Researcher: The target is a bacterial DUF4189 domain-containing protein, with this sequence: MKKHLVVSLVALLATGCMSTQKDWSATGGSKSDGTVKLSYQHGLFESPTVSEEQAIRVASKRCQAWGYSSAEAFGGVTKNCNSPSANGCNSWLITKEYQCTGQLQQ

The starting minibinder has this sequence: SLPRLIRKLIGEGNFRGARHLLMRYRRAYGEREVKRLAREVMRESEEFRRFMREEVREFQRGELPLNREFFSEREYREFFRDADEVLREL

Structure prediction before any mutation:
Amino acid sequence: MKKHLVVSLVALLATGCMSTQKDWSATGGSKSDGTVKLSYQHGLFESPTVSEEQAIRVASKRCQAWGYSSAEAFGGVTKNCNSPSANGCNSWLITKEYQCTGQLQQ
Amino acid sequence: SLPRLIRKLIGEGNFRGARHLLMRYRRAYGEREVKRLAREVMRESEEFRRFMREEVREFQRGELPLNREFFSEREYREFFRDADEVLREL
Repeated sequence: MKKHLVVSLVALLATGCMSTQKDWSATGGSKSDGTVKLSYQHGLFESPTVSEEQAIRVASKRCQAWGYSSAEAFGGVTKNCNSPSANGCNSWLITKEYQCTGQLQQ
Repeated sequence: SLPRLIRKLIGEGNFRGARHLLMRYRRAYGEREVKRLAREVMRESEEFRRFMREEVREFQRGELPLNREFFSEREYREFFRDADEVLREL
């Protein structure tokens, strides 16, 4: 009785939203404006976990390939429906924007 | 904050980046606030003011490449109207 209650409670907790590690990837931007869009996707029952350190590494690499030094976040996070359905949205595209800083691109 | 980053970009000579962020500032805070900030930074930097004047001319001639991934045509028109108004005050 008590062991079945503990197992059932643990099983109920485990069936909630899944914490899912997501990585940012560069999905857009402008070399001339020095802006980078980073994105990831998540589905209906995912609780995404992201890393700002990983985001800065990705954005800075793109900026450095363009001749800048580093990147700074300048906007909030936006959320767009990537997979619409009759009953709502099946997955979302999450986007964050970074500004390249430092040495000028010629 | 956007005003700090805009000034940083201007100081680095990244005028296209500064203009991009001014357009984002207009989106976030509206015409009055972007005109106030633009007036401030154009007074602070003659080079940026000259750059903005040339971009207004290019836009009015239909020669400025538009980045439609980031801004609509209406956003470009409104921003460059505001910029032209500020430049005429200075």

Modeller: Every structure and binding outcome here is predicted by computation, not measured in a laboratory.

Researcher: The first round makes L5H and N14Q in the binder. L5, in helix 1, rests against target Q99, while loop residue N14 only grazes target Y68, Q99 and C100. Suppose both mutations were present. Would this become a poorer binder?

Modeller: Yes, a far poorer one by prediction, with no reliable bound pose. Polar histidine may suit Q99's strand less than leucine does, but either mutation could be responsible. The starting design remains the baseline.

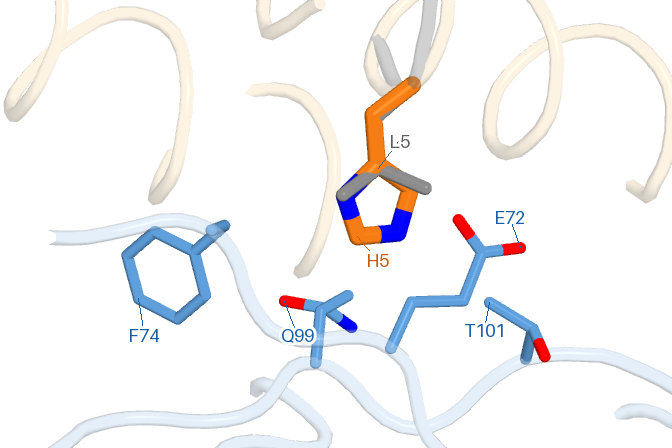
L5H laid onto the earlier pose near target F74 and Q99, with the old side chain gray, the new one orange and target residues blue. The close-ups each come from a single predicted structure, whose polar contacts are dashed; the description keeps to bonds found in a majority of the models.

Researcher: Next come G17A and R24D in helix 2. G17 lightly brushes target D33 and Q99, and R24 lies against target F74 and forms a salt bridge with E97. In deciding what to keep, should we expect worse binding?

Modeller: Yes, much worse than the baseline, and the binder cannot be placed with confidence. Aspartate could repel target E97, and alanine's methyl group could crowd a close approach. Neither is kept.

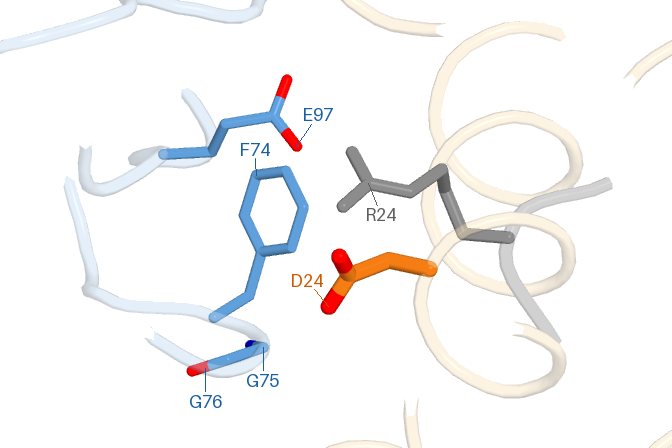
R24D with target F74, G75, G76 and E97.

Researcher: Helix 1 gets L5S and E12T. L5 contacts target Q99, and E12 sits against target G102, hydrogen bonding to its backbone. Does the pair reduce affinity?

Modeller: Yes, predicted affinity falls, and the pose is uncertain. Both replacements are shorter, so they may no longer reach their partners. The baseline stands.

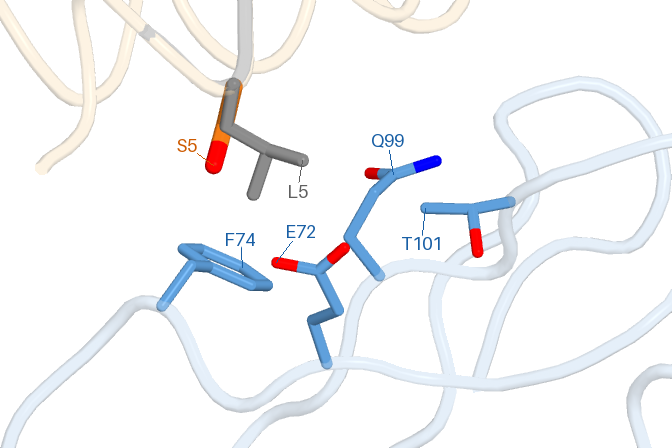
L5S laid onto the earlier pose near target E72, F74, Q99 and T101.

Researcher: Suppose R24Y alone replaced the arginine that meets target F74 and E97. Would the binder be poorer?

Modeller: No, it is predicted to be about as good as before. Y24 lies against target F74 and G75, perhaps making up for the lost salt bridge. Binder N67 and F70 gain contacts, while L2 and L5 lose theirs. It is not adopted.

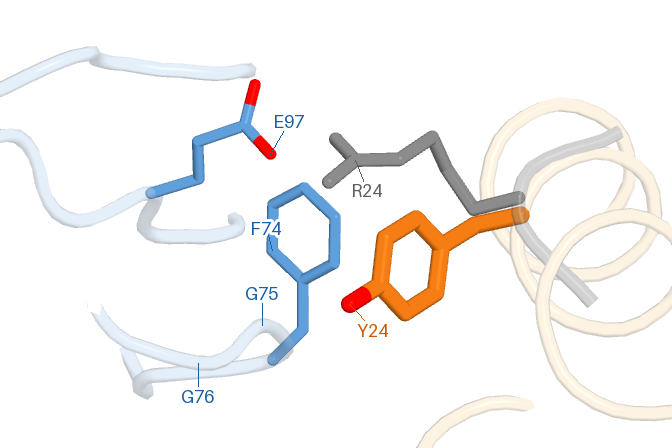
R24Y with target F74, G75, G76 and E97.

Researcher: Consider L5F and E12D, at the positions touching target Q99 and G102. Should this variant bind worse than the baseline?

Modeller: Yes, far worse in the prediction, with no dependable pose. Phenylalanine may be too bulky, and aspartate keeps the charge but may fall short of the target backbone. Both are dropped.

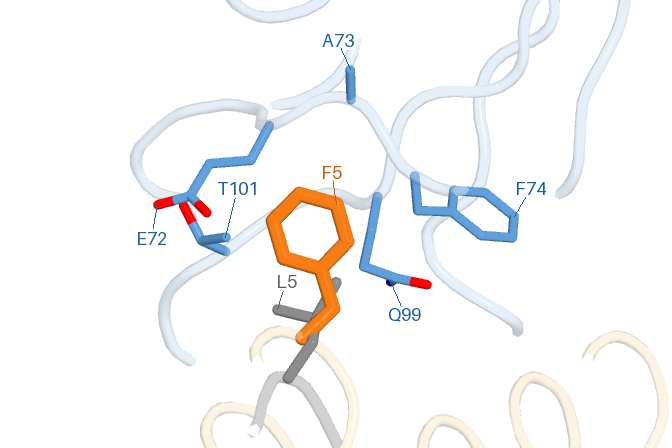
L5F with target E72, A73, F74, Q99 and T101.

Researcher: Binder L21, in helix 2, nestles against target F74 and Q99. Does L21Q lower affinity?

Modeller: Yes, computed affinity decreases, so the baseline stays. Q21 keeps both contacts and hydrogen bonds to Q99. Binder R19 also gains a salt bridge to target D33, and binder E69 reaches target G28 and G29. These gains don't explain the decline, though burying a polar amide may carry a cost.

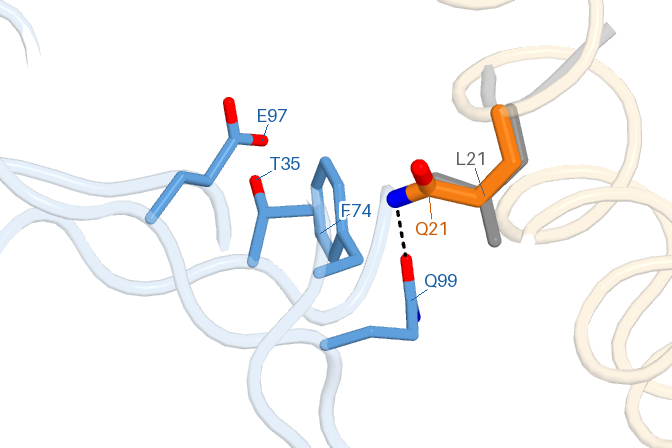
L21Q with target T35, F74, E97 and Q99.

Researcher: Suppose L21Q came with N14L, changing both the leucine against target F74 and Q99 and the asparagine skimming Y68, Q99 and C100. Would that make a poorer binder?

Modeller: No, a better one by prediction, and the pair becomes the baseline. L14 settles against target Y68, T101, G102 and Q103, while Q21 makes the same contacts as in the last round. Since L21Q alone did worse, the gain points to N14L, probably because leucine covers nonpolar surface that asparagine hardly used.

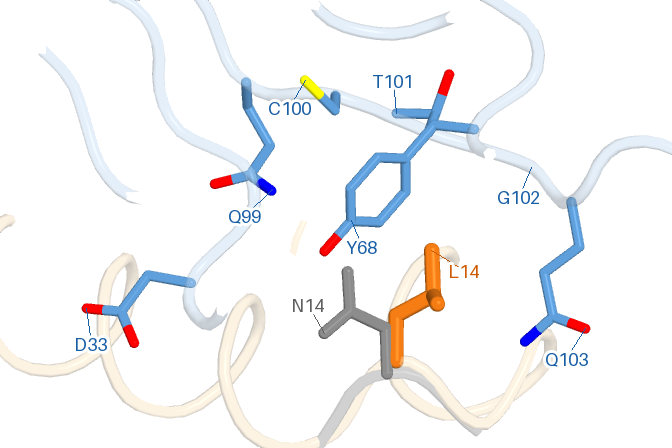
N14L with target Y68, T101, G102 and Q103.

Researcher: On this baseline, R24 still contacts target F74 and pairs with E97. Should R24Y be expected to bind worse here?

Modeller: No, it should bind better, and it is carried forward. Y24 again meets target F74 and G75, where an aromatic ring plausibly suits the phenylalanine and the exposed glycine backbone. Binder E12 adds a backbone hydrogen bond to target Q103, while L2 loosens from target F74 and E69 loses a backbone bond to target K37. The earlier neutral result suggests that the benefit depends on the rest of the binder.

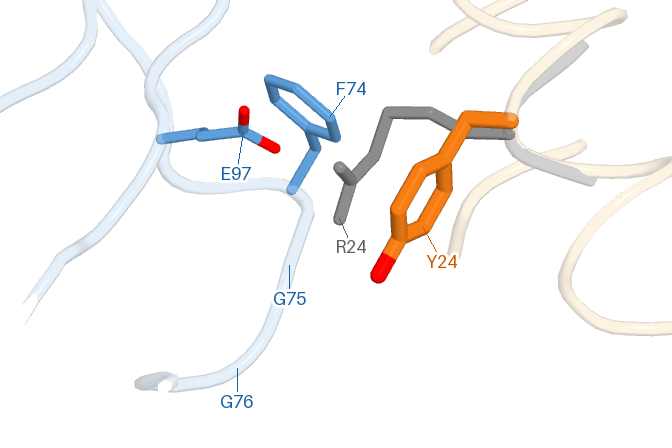
R24Y with target F74, G75, G76 and E97.

Researcher: Now take L2W and Q21M. L2, in helix 1, only grazes target F74, while Q21 touches F74 and hydrogen bonds to Q99. Do they reduce affinity?

Modeller: Yes, predicted affinity drops sharply, and neither is kept. W2 reaches target F74 and G75, and M21 stays against F74 and Q99 without the hydrogen bond. Binder Y24 leaves G75 and bonds to target E97. Tryptophan may compete with that tyrosine for space, but the lost bond at position 21 could matter too.

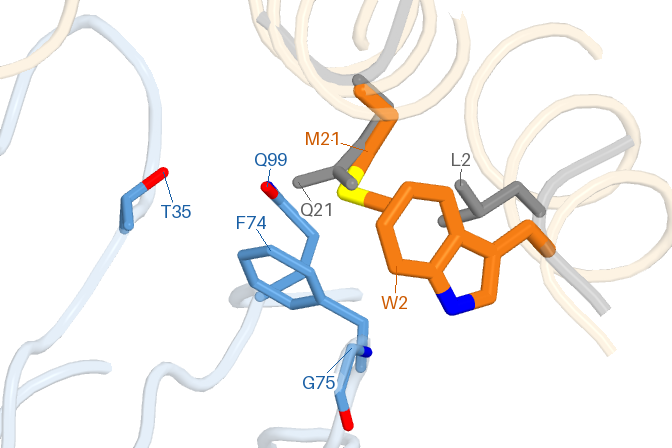
Q21M and L2W with target T35, F74, G75 and Q99.

Researcher: Suppose we had Q21V and E69R. Q21 bonds to target Q99, and loop residue E69 touches target G28 and forms a salt bridge with K37. Would the binder be poorer?

Modeller: Yes, it is modelled as far poorer, so the baseline holds. V21 still touches target F74 and Q99 but cannot hydrogen bond through its side chain. R69 scarcely reaches target T27 and K37, and binder H20 loses its bond to target D33. Placing a positive charge near the lysine probably hurts, though its share is unknown.

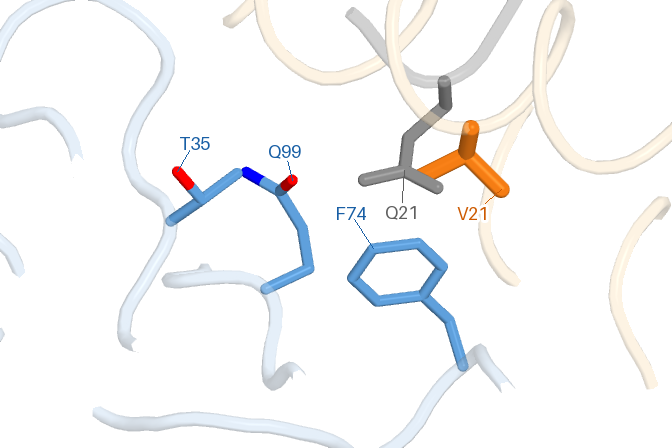
Q21V with target T35, F74 and Q99.

Researcher: P65E and F70Y both fall in a binder loop. P65 has no lasting target contact, while F70 lies on target G29, T35 and E97. Should this variant bind worse?

Modeller: No, it is expected to bind better, and both join the baseline. Y70 covers target G29, T35 and K37 and hydrogen bonds to T35. Keeping the ring while adding a hydroxyl is a plausible reason. E65 makes no steady contact, but it could alter the loop, so the credit cannot be divided.

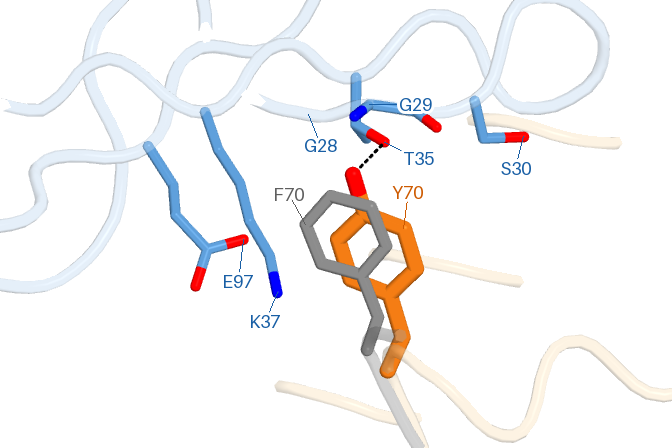
F70Y with target G29, T35, K37 and E97.

Researcher: A38L is in helix 3 and E55Q in helix 4, where neither original residue consistently touches the target. Do they reduce affinity?

Modeller: No, predicted affinity holds steady. Both stay off the interface, which probably explains it, although binder L9 picks up target T101. The baseline is unchanged.

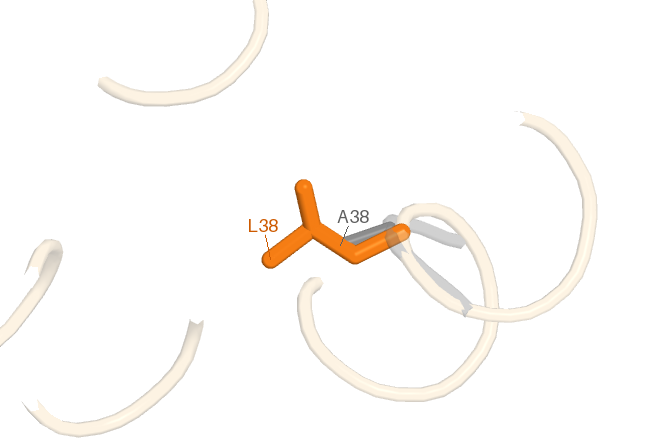
A38L, with no target residue close enough to draw.

Researcher: Binder L9, in helix 1, contacts target Q99, and L14 rests on target Y68, T101, G102 and Q103. Suppose L9F and L14F were present. Would this be a poorer binder?

Modeller: Yes, far poorer by prediction, with no trustworthy pose. One or both rings may be too large for spaces that leucine fits. Both leucines stay.

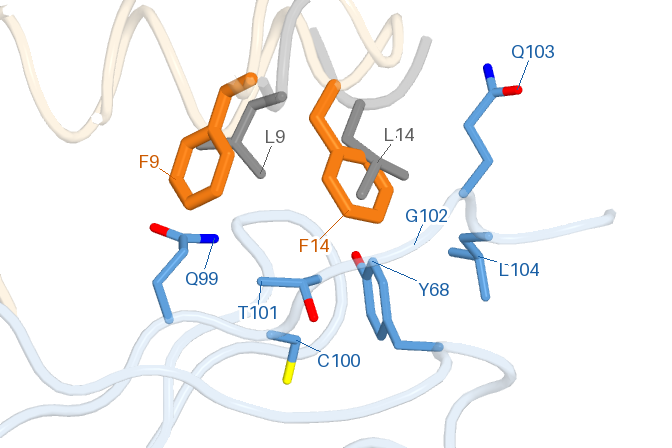
L14F and L9F with target Y68, Q99, T101, G102 and Q103.

Researcher: What about L9M, at that same contact with target Q99, plus R16M, where helix 2 leans on target S32? Should they bind worse than the baseline?

Modeller: Yes, the prediction is much worse, and no pose is convincing. Flexible methionine may fit less snugly than leucine, and losing arginine removes a positive charge near target D33. Either could matter, and both are discarded.

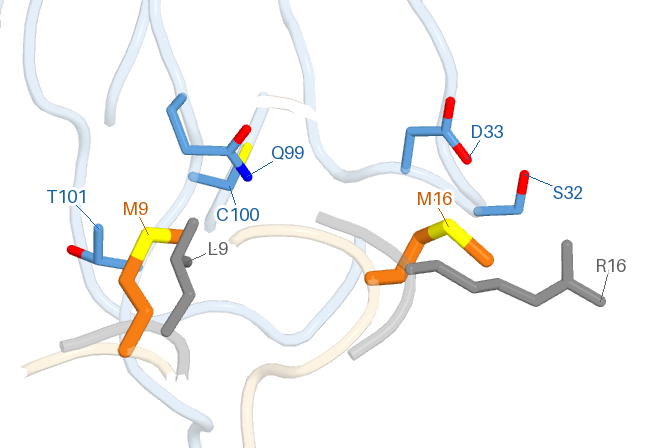
R16M and L9M laid onto the earlier pose near target S32, D33, Q99 and T101.

Researcher: Binder M42, in helix 3, has no regular contact with the target. Does M42L reduce affinity?

Modeller: No, computed affinity is about the same. L42 also stays clear of the target, as might be expected of a mild swap, though binder N67 gains a hydrogen bond to target D33. We keep the baseline.

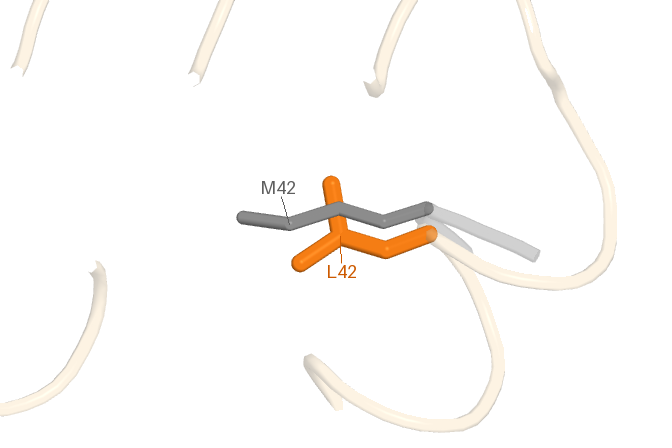
M42L, with no target residue close enough to draw.

Researcher: Suppose L2R and E69D were present. L2 just brushes target F74, and E69 pairs with target K37. Would the binder be poorer?

Modeller: Yes, it is predicted to be far poorer, and neither is adopted. R2 hydrogen bonds to the backbone of target F74, but D69 hardly reaches K37, and binder Y24 trades target G75 for a bond to E97. Aspartate may be too short for the salt bridge, or arginine may disturb the tyrosine.

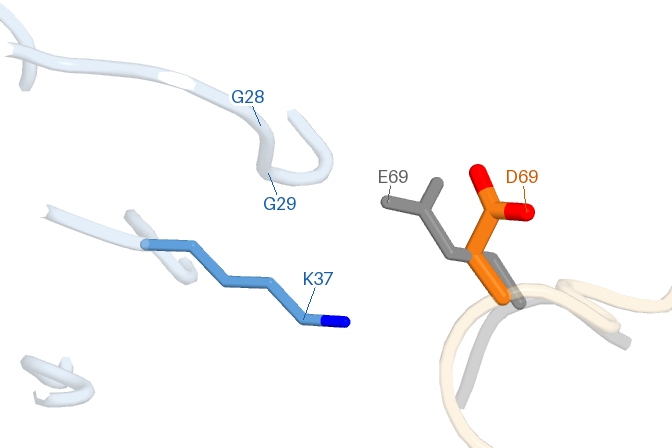
E69D with target G28, G29 and K37.

Researcher: Which design comes out best overall?

Modeller: The one carrying N14L, L21Q, R24Y, P65E and F70Y. It has a confidently modelled interface and is predicted to bind far better than the start. Its sequence is: SLPRLIRKLIGEGLFRGARHQLMYYRRAYGEREVKRLAREVMRESEEFRRFMREEVREFQRGELELNREYFSEREYREFFRDADEVLREL

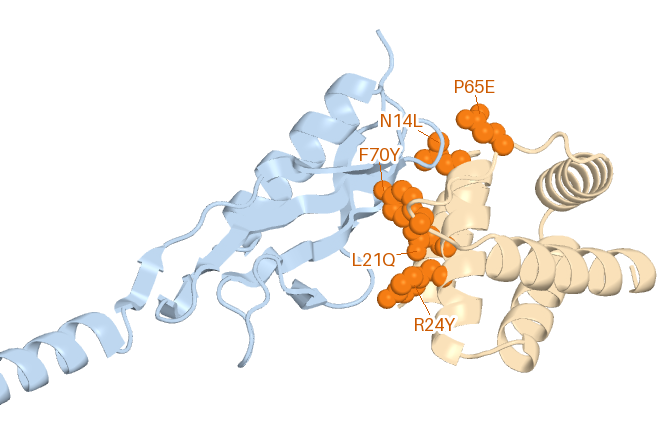
The final complex, with the target pale blue, the binder pale orange and side chains that differ from the start as orange spheres.

Researcher: So what does this target want from a binder?

Modeller: The predictions favor leucine-sized nonpolar side chains around the target's Q99 strand and the neighboring loops: binder L5 and L9 on Q99, and L14 against Y68 and T101 to Q103. They favor tyrosine at binder position 24, over target F74 and G75, once L14 and Q21 are present. The best design also has Y70 bonding to target T35 and Q21 bonding to target Q99, although Y70 was never tested alone and Q21 alone did worse than leucine.

Polar contacts complete the modelled interface. Binder R4 and K8 pair with target E72, E12 bonds to the backbone at target G102 and Q103, R16 meets target S32, H20 bonds to target D33, and E69 pairs with target K37.

The predictions argue against shortening the glutamates at binder positions 12 and 69, placing like charges opposite target E97 or K37, enlarging position 2, or swapping the interface leucines at 5, 9 and 14 for aromatic rings. Those warnings come from paired mutations, so each is tentative. The changes tried in helices 3 and 4, away from the target, leave predicted binding about where it was.